The target is the CRISPR-associated endoribonuclease Cas2 from the PVC group.

Target sequence: MLTVIAYDIADQRRLARIARVCEDYGMRVQYSVFECYLEPDRVDELWNKLEDELDLEEDRIVAYTLDAKCAKKIRTAGTMVCSERVVCYLV

Starting minibinder: SERERRRRLFLEVVKYYARKLKDEMGASREEVYEFVDALVSVYASGPEGKALLDEGFDIVDEIYAEQ

Modelled complex:
């Protein structure tokens, strides 16, 4: 399964930590976009690590899981409004 | 500006993934719309997000019209 991670992180130190976390799971394809080929439990693991690094009031991140051979699966990790933010989700 | 930078980044990501999803994964146009809708929240919100979503959808439509 392909999971696309896209993010906009307000702080340079958090940005660096987020990128390092993503590098353990996948490949950078754009400035703040990673492609990760992961099984569902590894996606959960990655998401938990990203949530630990995020500032929910300043940062935004989306993870979108795609299945090339089967019906597309969208996973939601929850919708959270922290001050002026919306965290996108996977279903 | 930062808003314009975010707009350009969003549109670049849409162009890349709309083509990848169409050509490599056999996605329908509607499935790519769903991806674009999920993505836009990273780059904008409110009225700006709606305008950006429209731009992203236009790109998707252009890509699907090519073939």
């Amino acid at each position: 399964m392909l999971t696309v991670i896209a993010y906009d992180i307000a702080d340079q130190r958090r940005l660096a930590r987020i990128a390092r976390v993503c590098e353990d799971y996948g490949m950078r394809v754009q400035y703040s976009v990673f492609e990760c080929y992961l099984e569902p439990d590894r996606v959960d693991e990655l998401w938990n690590k990203l949530e630990d690094e995020l500032d929910l009031e300043e940062d935004r991140i989306v993870a979108y899981t795609l299945d090339a051979k089967c019906a597309k699966k969208i996973r939601t990790a929850g919708t959270m409004v922290c001050s002026e933010r919306v965290v996108c989700y996977l279903v | 500006s930062e808003r314009e930078r975010r707009r350009r980044l969003f549109l670049e990501v849409v162009k890349y993934y709309a083509r990848k999803l169409k050509d490599e994964m056999g996605a329908s146009r509607e499935e790519v719309y769903e991806f674009v809708d999920a993505l836009v929240s990273v780059y904008a919100s409110g009225p700006e997000g709606k305008a950006l979503l429209d731009e992203g959808f236009d790109i998707v439509d252009e890509i699907y019209a090519e073939q």

All structures and binding effects here are computed, not measured, and could be mistaken.

## Variant 1

Binding is evaluated for the binder substitutions E31D and S45K, which are predicted neither to help nor to hurt. They shorten an acid in helix 2 and put a positive charge in a loop. Neither design can be placed reliably on the target, and the starting sequence remains the baseline.

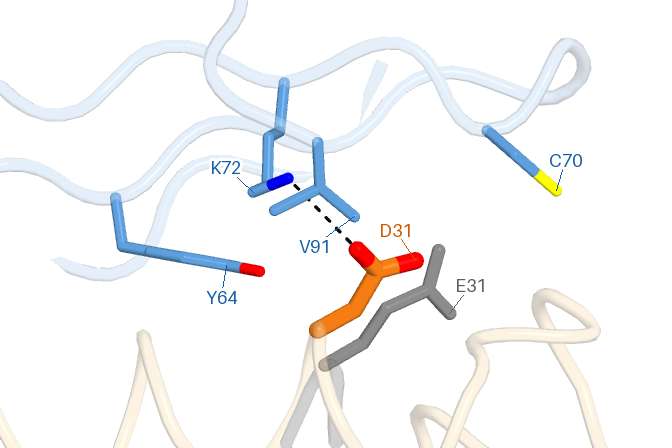
E31D near target Y64 and K72, with the old side chain gray, the new one orange and target residues blue. Only one of the repeated predictions is pictured each time, with dashes for its possible hydrogen bonds; some don't hold up in repeat predictions, and the text doesn't count them.

## Variant 2

When R5K, E31Y, F35W and Y43W are modeled, the complex is destabilized. Helix 1 keeps its charge, while helix 2 gains aromatic bulk. The binding geometry is still uncertain, so contacts cannot explain the decline.

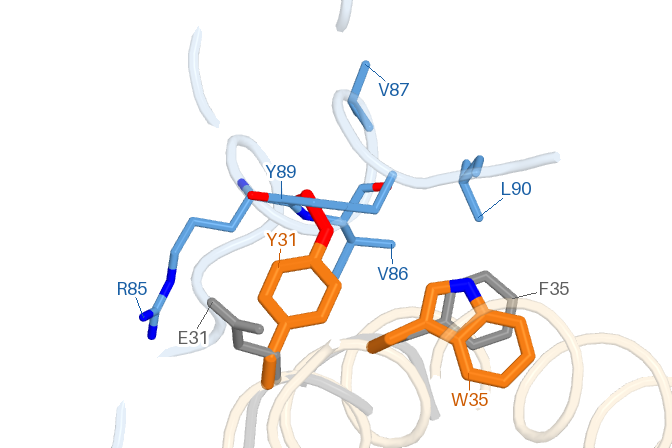
E31Y and F35W near target R85, V87 and Y89, with the old binder overlaid on the new pose.

## Variant 3

On this prediction, S41D and Y43N would make binding weaker. Helix 2 gains an acid and trades an aromatic ring for a small amide. Losing nonpolar surface may matter, but there is no dependable structure to check.

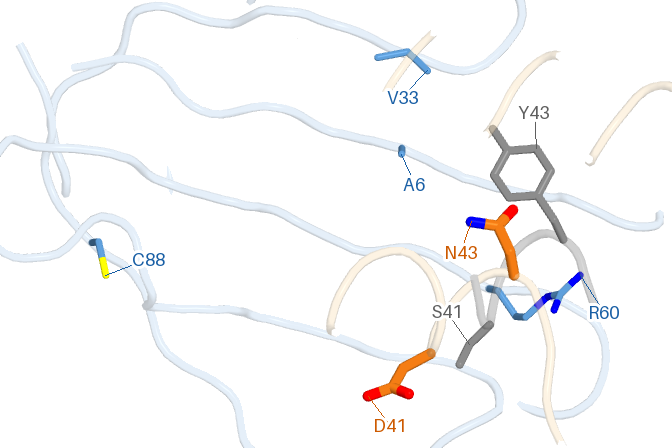
S41D and Y43N near target A6, V33 and R60.

## Variant 4

Due to Y17L, L21M, M25R and Y43H, the predicted interaction is undermined. Helix 1 loses a ring and gains a positive charge, and helix 2 receives a smaller, more polar ring. The placement stays unresolved, as does the cause.

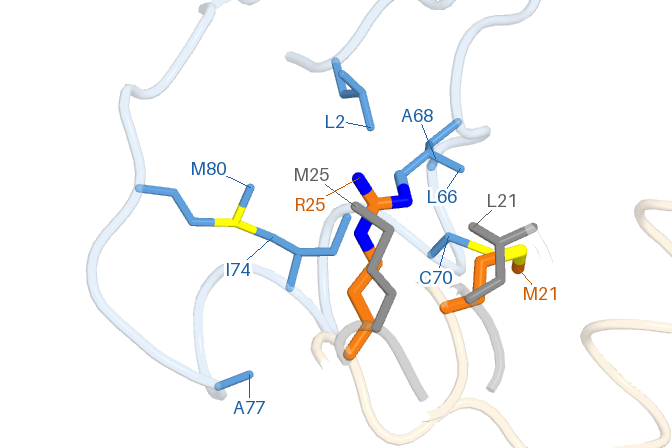
M25R and L21M near target L2, L66 and I74.

## Variant 5

Binding is evaluated for D37E and V40I, which are predicted to help. Each adds one carbon to a helix 2 side chain, and the binder now takes a defined position on the target. Neither new residue touches the target consistently, so the benefit may be indirect: both favor a helix more than the residues they replace. The pair is carried forward in the new baseline.

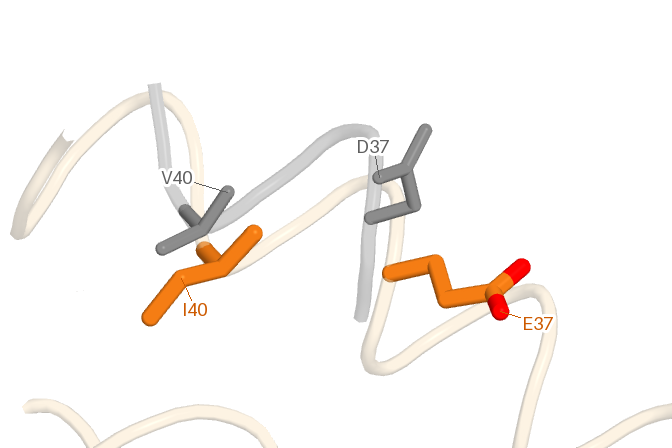
D37E and V40I, with no target residue near enough to draw.

## Variant 6

When E12S, Y16M, Y17R and F35W are modeled, the complex is strongly destabilized. In the baseline, binder E12 and Y16 only graze the target. Binder Y17, however, rests against target V4 and hydrogen-bonds to target E35, while binder F35 meets target V4 and Y64. Disturbing these two rings plausibly explains why the variant has no clear placement, though no substitution is isolated.

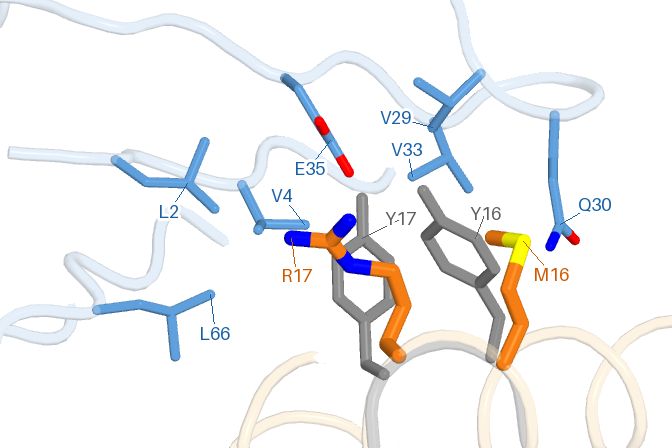
Y17R and Y16M overlaid on the earlier pose, near target V4, V29 and E35.

## Variant 7

On this prediction, R6Y and Y43E would weaken binding. R6, in binder helix 1, forms a salt bridge with target D8 that neutral tyrosine cannot reproduce. Y43E puts a charge where the ring brushes target A6, V33 and R60. Either could contribute, and the new geometry is uncertain.

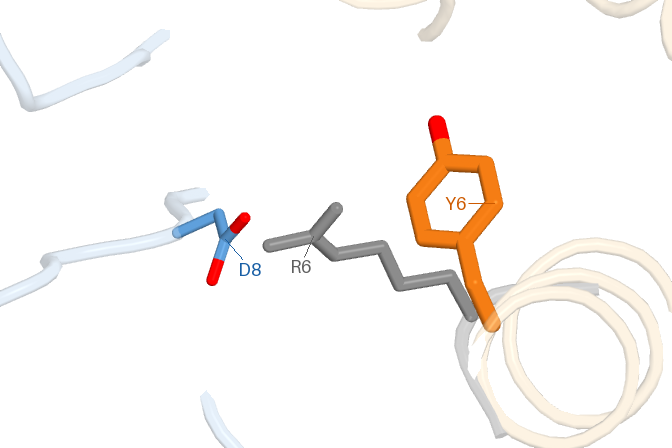
R6Y overlaid on the earlier pose, beside target D8.

## Variant 8

Due to E12V and F35V, the modeled interaction is severely undermined. Binder E12 hardly reaches target Q30, so suspicion falls on the loss of binder F35 from target V4 and Y64. Valine is probably too short to cover that surface, although the variant gives no reliable structure to confirm it.

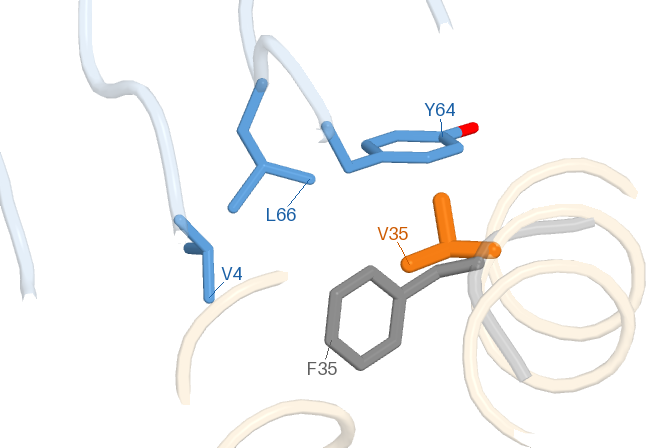
F35V overlaid on the earlier pose, near target V4, Y64 and L66.

## Variant 9

Binding is evaluated for M25Q and Y43I, which are predicted to hurt greatly. M25, in binder helix 1, lies against target L66, where a flexible amide may fit poorly. Isoleucine also removes the ring at binder position 43. With no settled placement, the two effects cannot be separated.

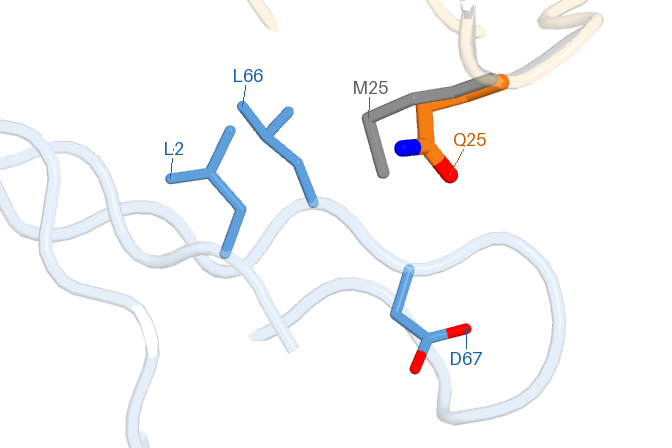
M25Q overlaid on the earlier pose, near target L2 and L66.

## Variant 10

When V42W and S45M are modeled, the complex is greatly destabilized. V42, in binder helix 2, nestles among target strand residues A6, Y7, D8, I61 and V62, whereas binder S45 only skims target R60. Tryptophan is probably too large for the valine's site, which would explain the loss of a defined binding mode.

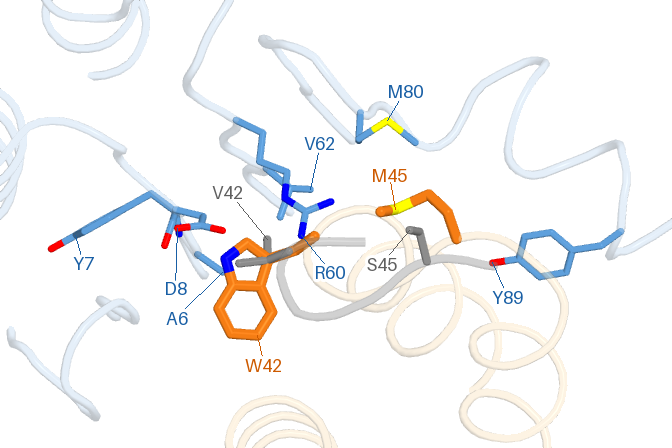
V42W and S45M near target A6, Y7, R60 and V62.

## Variant 11

On this prediction, Y17P and E31Q would make binding much weaker. Proline removes the ring against target V4 and the hydrogen bond to target E35, and it may kink helix 1. Binder E31 has only a glancing contact with target Y64, so proline is the likelier cause. The new contacts cannot be assigned.

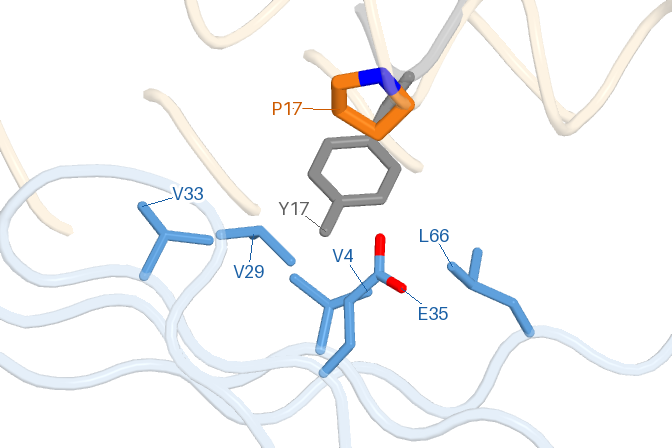
Y17P overlaid on the earlier pose, near target V4 and E35.

## Variant 12

Due to R6F and A44L, the predicted interaction is undermined. Phenylalanine gives up the salt bridge to target D8, and leucine enlarges a loop residue at the edge of target R60. The placement is unreliable, but a second decline on replacing binder R6 suggests that its charge is useful.

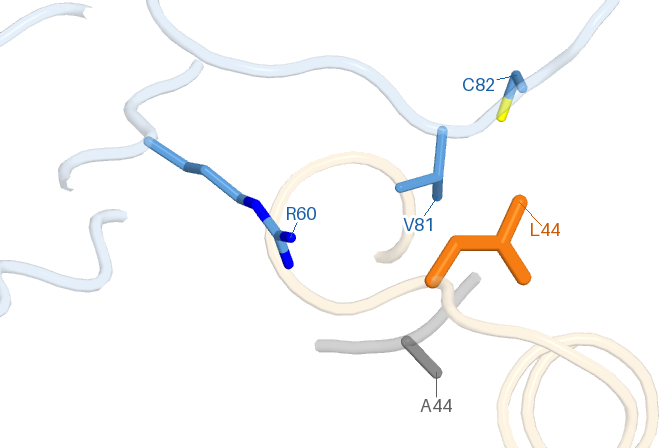
A44L near target R60, V81 and C82.

## Variant 13

Binding is evaluated for L9A, A18S, M25H and E31D, which are predicted to help. Where methionine meets only target L66, binder H25 also reaches target L2 and Y37 and hydrogen-bonds to the latter. A polar ring seems well suited to this mix of leucines and a hydroxyl.

Binder D31 turns a marginal contact into a backbone hydrogen bond with target Y64 and a salt bridge with target K72. E31D brings no gain in variant 1, so any benefit probably depends on context. Binder A9 forms a backbone hydrogen bond with target Q30, which leucine only brushes, while position 18 still makes no steady contact. All four substitutions enter the baseline and share the credit.

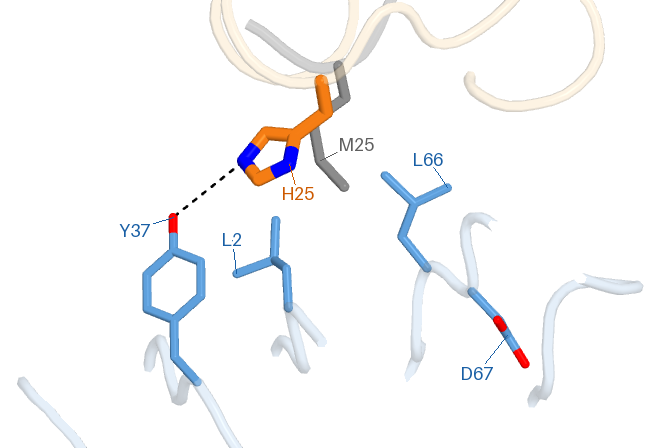
M25H near target L2, Y37 and L66.

## Variant 14

When Y16K and A38R are modeled, the complex is sharply destabilized. A38, in binder helix 2, sits against target I74, a nonpolar spot unlikely to accommodate a long, charged arginine. Binder Y16 only grazes target E35, but its replacement may also contribute. The variant has no trustworthy placement.

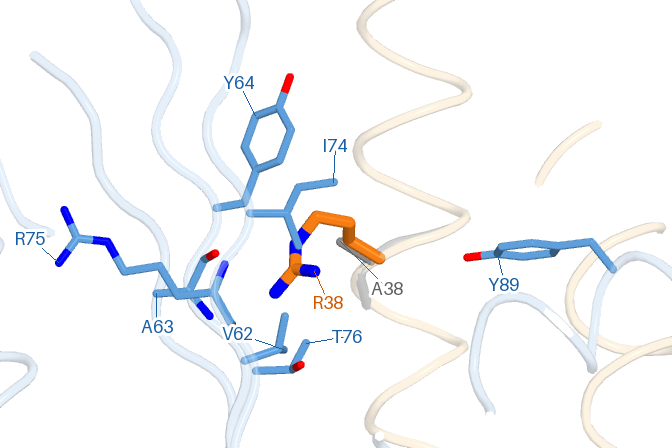
A38R overlaid on the earlier pose, near target V62, Y64 and I74.

## Variant 15

On this prediction, E12D and F35Y would make binding far weaker. Both look conservative, yet the defined binding mode disappears. The added hydroxyl may be hard to bury against target V4 and Y64. As in variants 6 and 8, however, the peripheral binder E12 changes too, so the case for phenylalanine remains an inference.

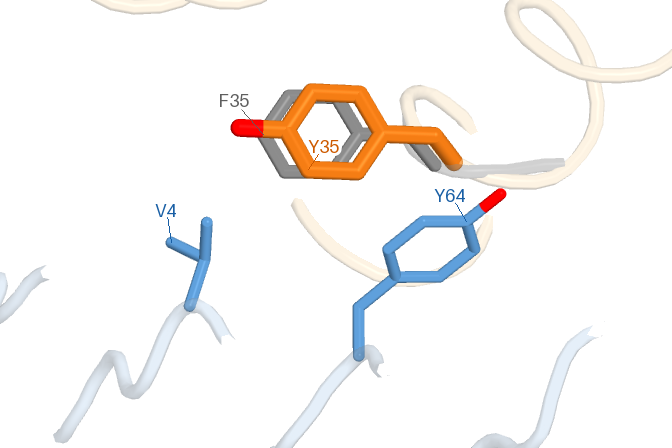
F35Y overlaid on the earlier pose, near target V4 and Y64.

## Variant 16

Due to D31A and Y43H, the computed interaction is badly undermined. Alanine keeps the backbone hydrogen bond to target Y64 but loses the salt bridge to target K72. Histidine loses the hydrogen bond that binder Y43 makes to target Q30 in the current baseline.

The binder also shifts. Its V42 gains contact with target I61, but its A9, K20 and S41 lose polar links to target Q30, E35 and R60, respectively. This spread may explain the size of the loss.

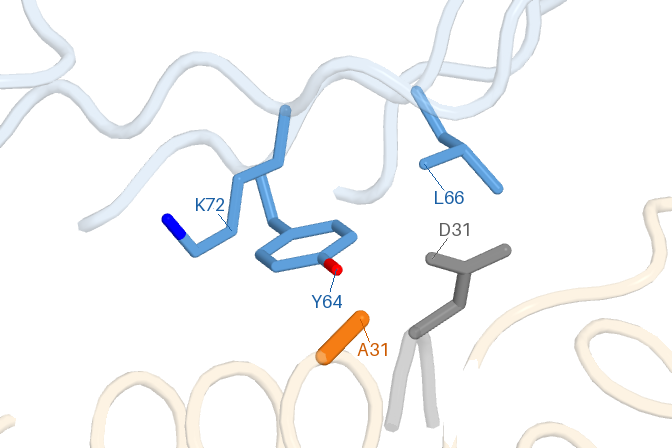
D31A near target Y64, L66 and K72.

## Variant 17

Binding is evaluated for R6Y and D31V, which are predicted to hurt. Binder Y6 still touches target D8, with a hydrogen bond replacing the salt bridge. Binder V31 only skims target Y64 and L66, losing both the backbone hydrogen bond and the pairing with target K72. Neutral contacts appear not to compensate for the lost charge pairs.

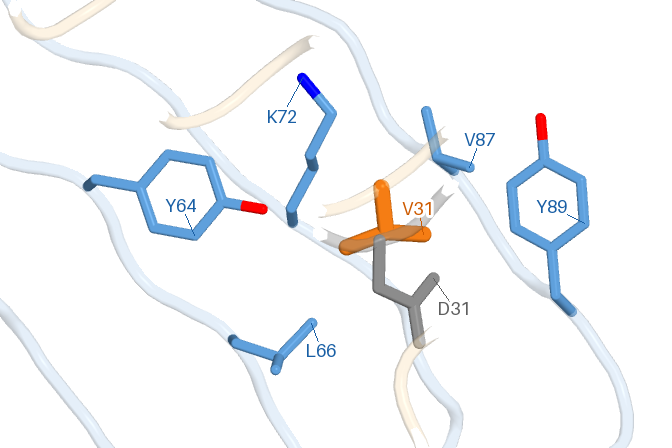
D31V near target Y64, L66 and K72.

## Variant 18

When L39M and A51I are modeled, the complex is stabilized. L39, in binder helix 2, scarcely reaches target A6 and V62, whereas methionine settles against target V4 and V62, probably helped by its longer, flexible chain. Binder V42 gains contact with target R60 and I61, and binder Y17 loses contact with target V29. Position 51, in helix 3, has no steady target contact before or after, but could act through the fold. Both substitutions are kept.

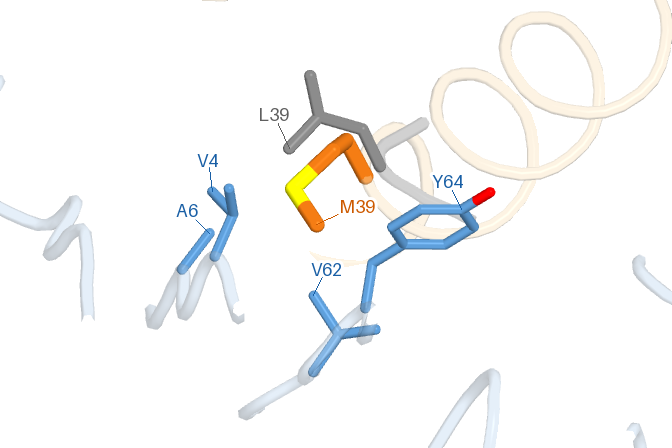
L39M near target V4, A6 and V62.

## What the target favors

Variant 18 is the best design overall, with a confidently modeled interface and far better predicted binding than the start. It carries L9A, A18S, M25H, E31D, D37E, L39M, V40I and A51I.

Final sequence: SERERRRRAFLEVVKYYSRKLKDEHGASREDVYEFVEAMISVYASGPEGKILLDEGFDIVDEIYAEQ

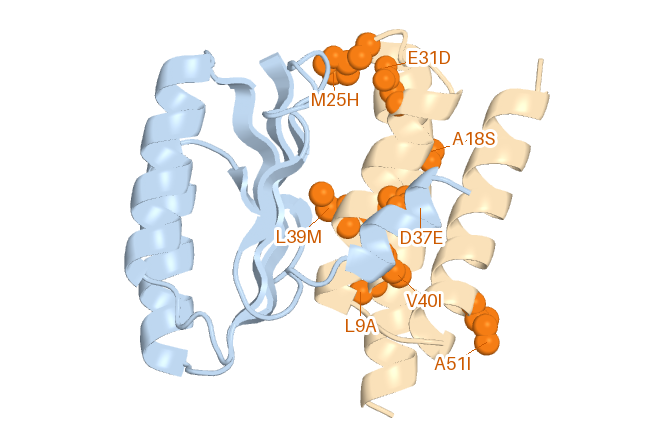
The final complex, with the target pale blue, the binder pale orange and side chains that differ from the start as orange spheres.

The predictions favor a closely fitted nonpolar face on binder helix 2. This means phenylalanine at 35 against target V4 and Y64, a small alanine at 38 against target Y64 and I74, flexible methionine at 39 against target V4 and V62, and compact valine at 42 among target A6, Y7, I61 and V62.

Around that face, they favor rings that can hydrogen-bond: binder Y17, H25 and Y43 pair with target E35, Y37 and Q30, respectively. Charges are complementary, with binder R6 and K20 meeting target D8 and E35. Binder D31 and E34 both meet target K73, which replaces K72 as the aspartate's partner in the final model. Binder A9, D31 and S41 add backbone hydrogen bonds, and E37 and I40 may support the binder's helix.

The predictions argue against bulk at binder positions 38 and 42, a reshaped side chain at 35, proline at 17, loss of tyrosine at 43, and loss of charge at 6 or 31. Because every variant combines substitutions, each of these preferences is inferred.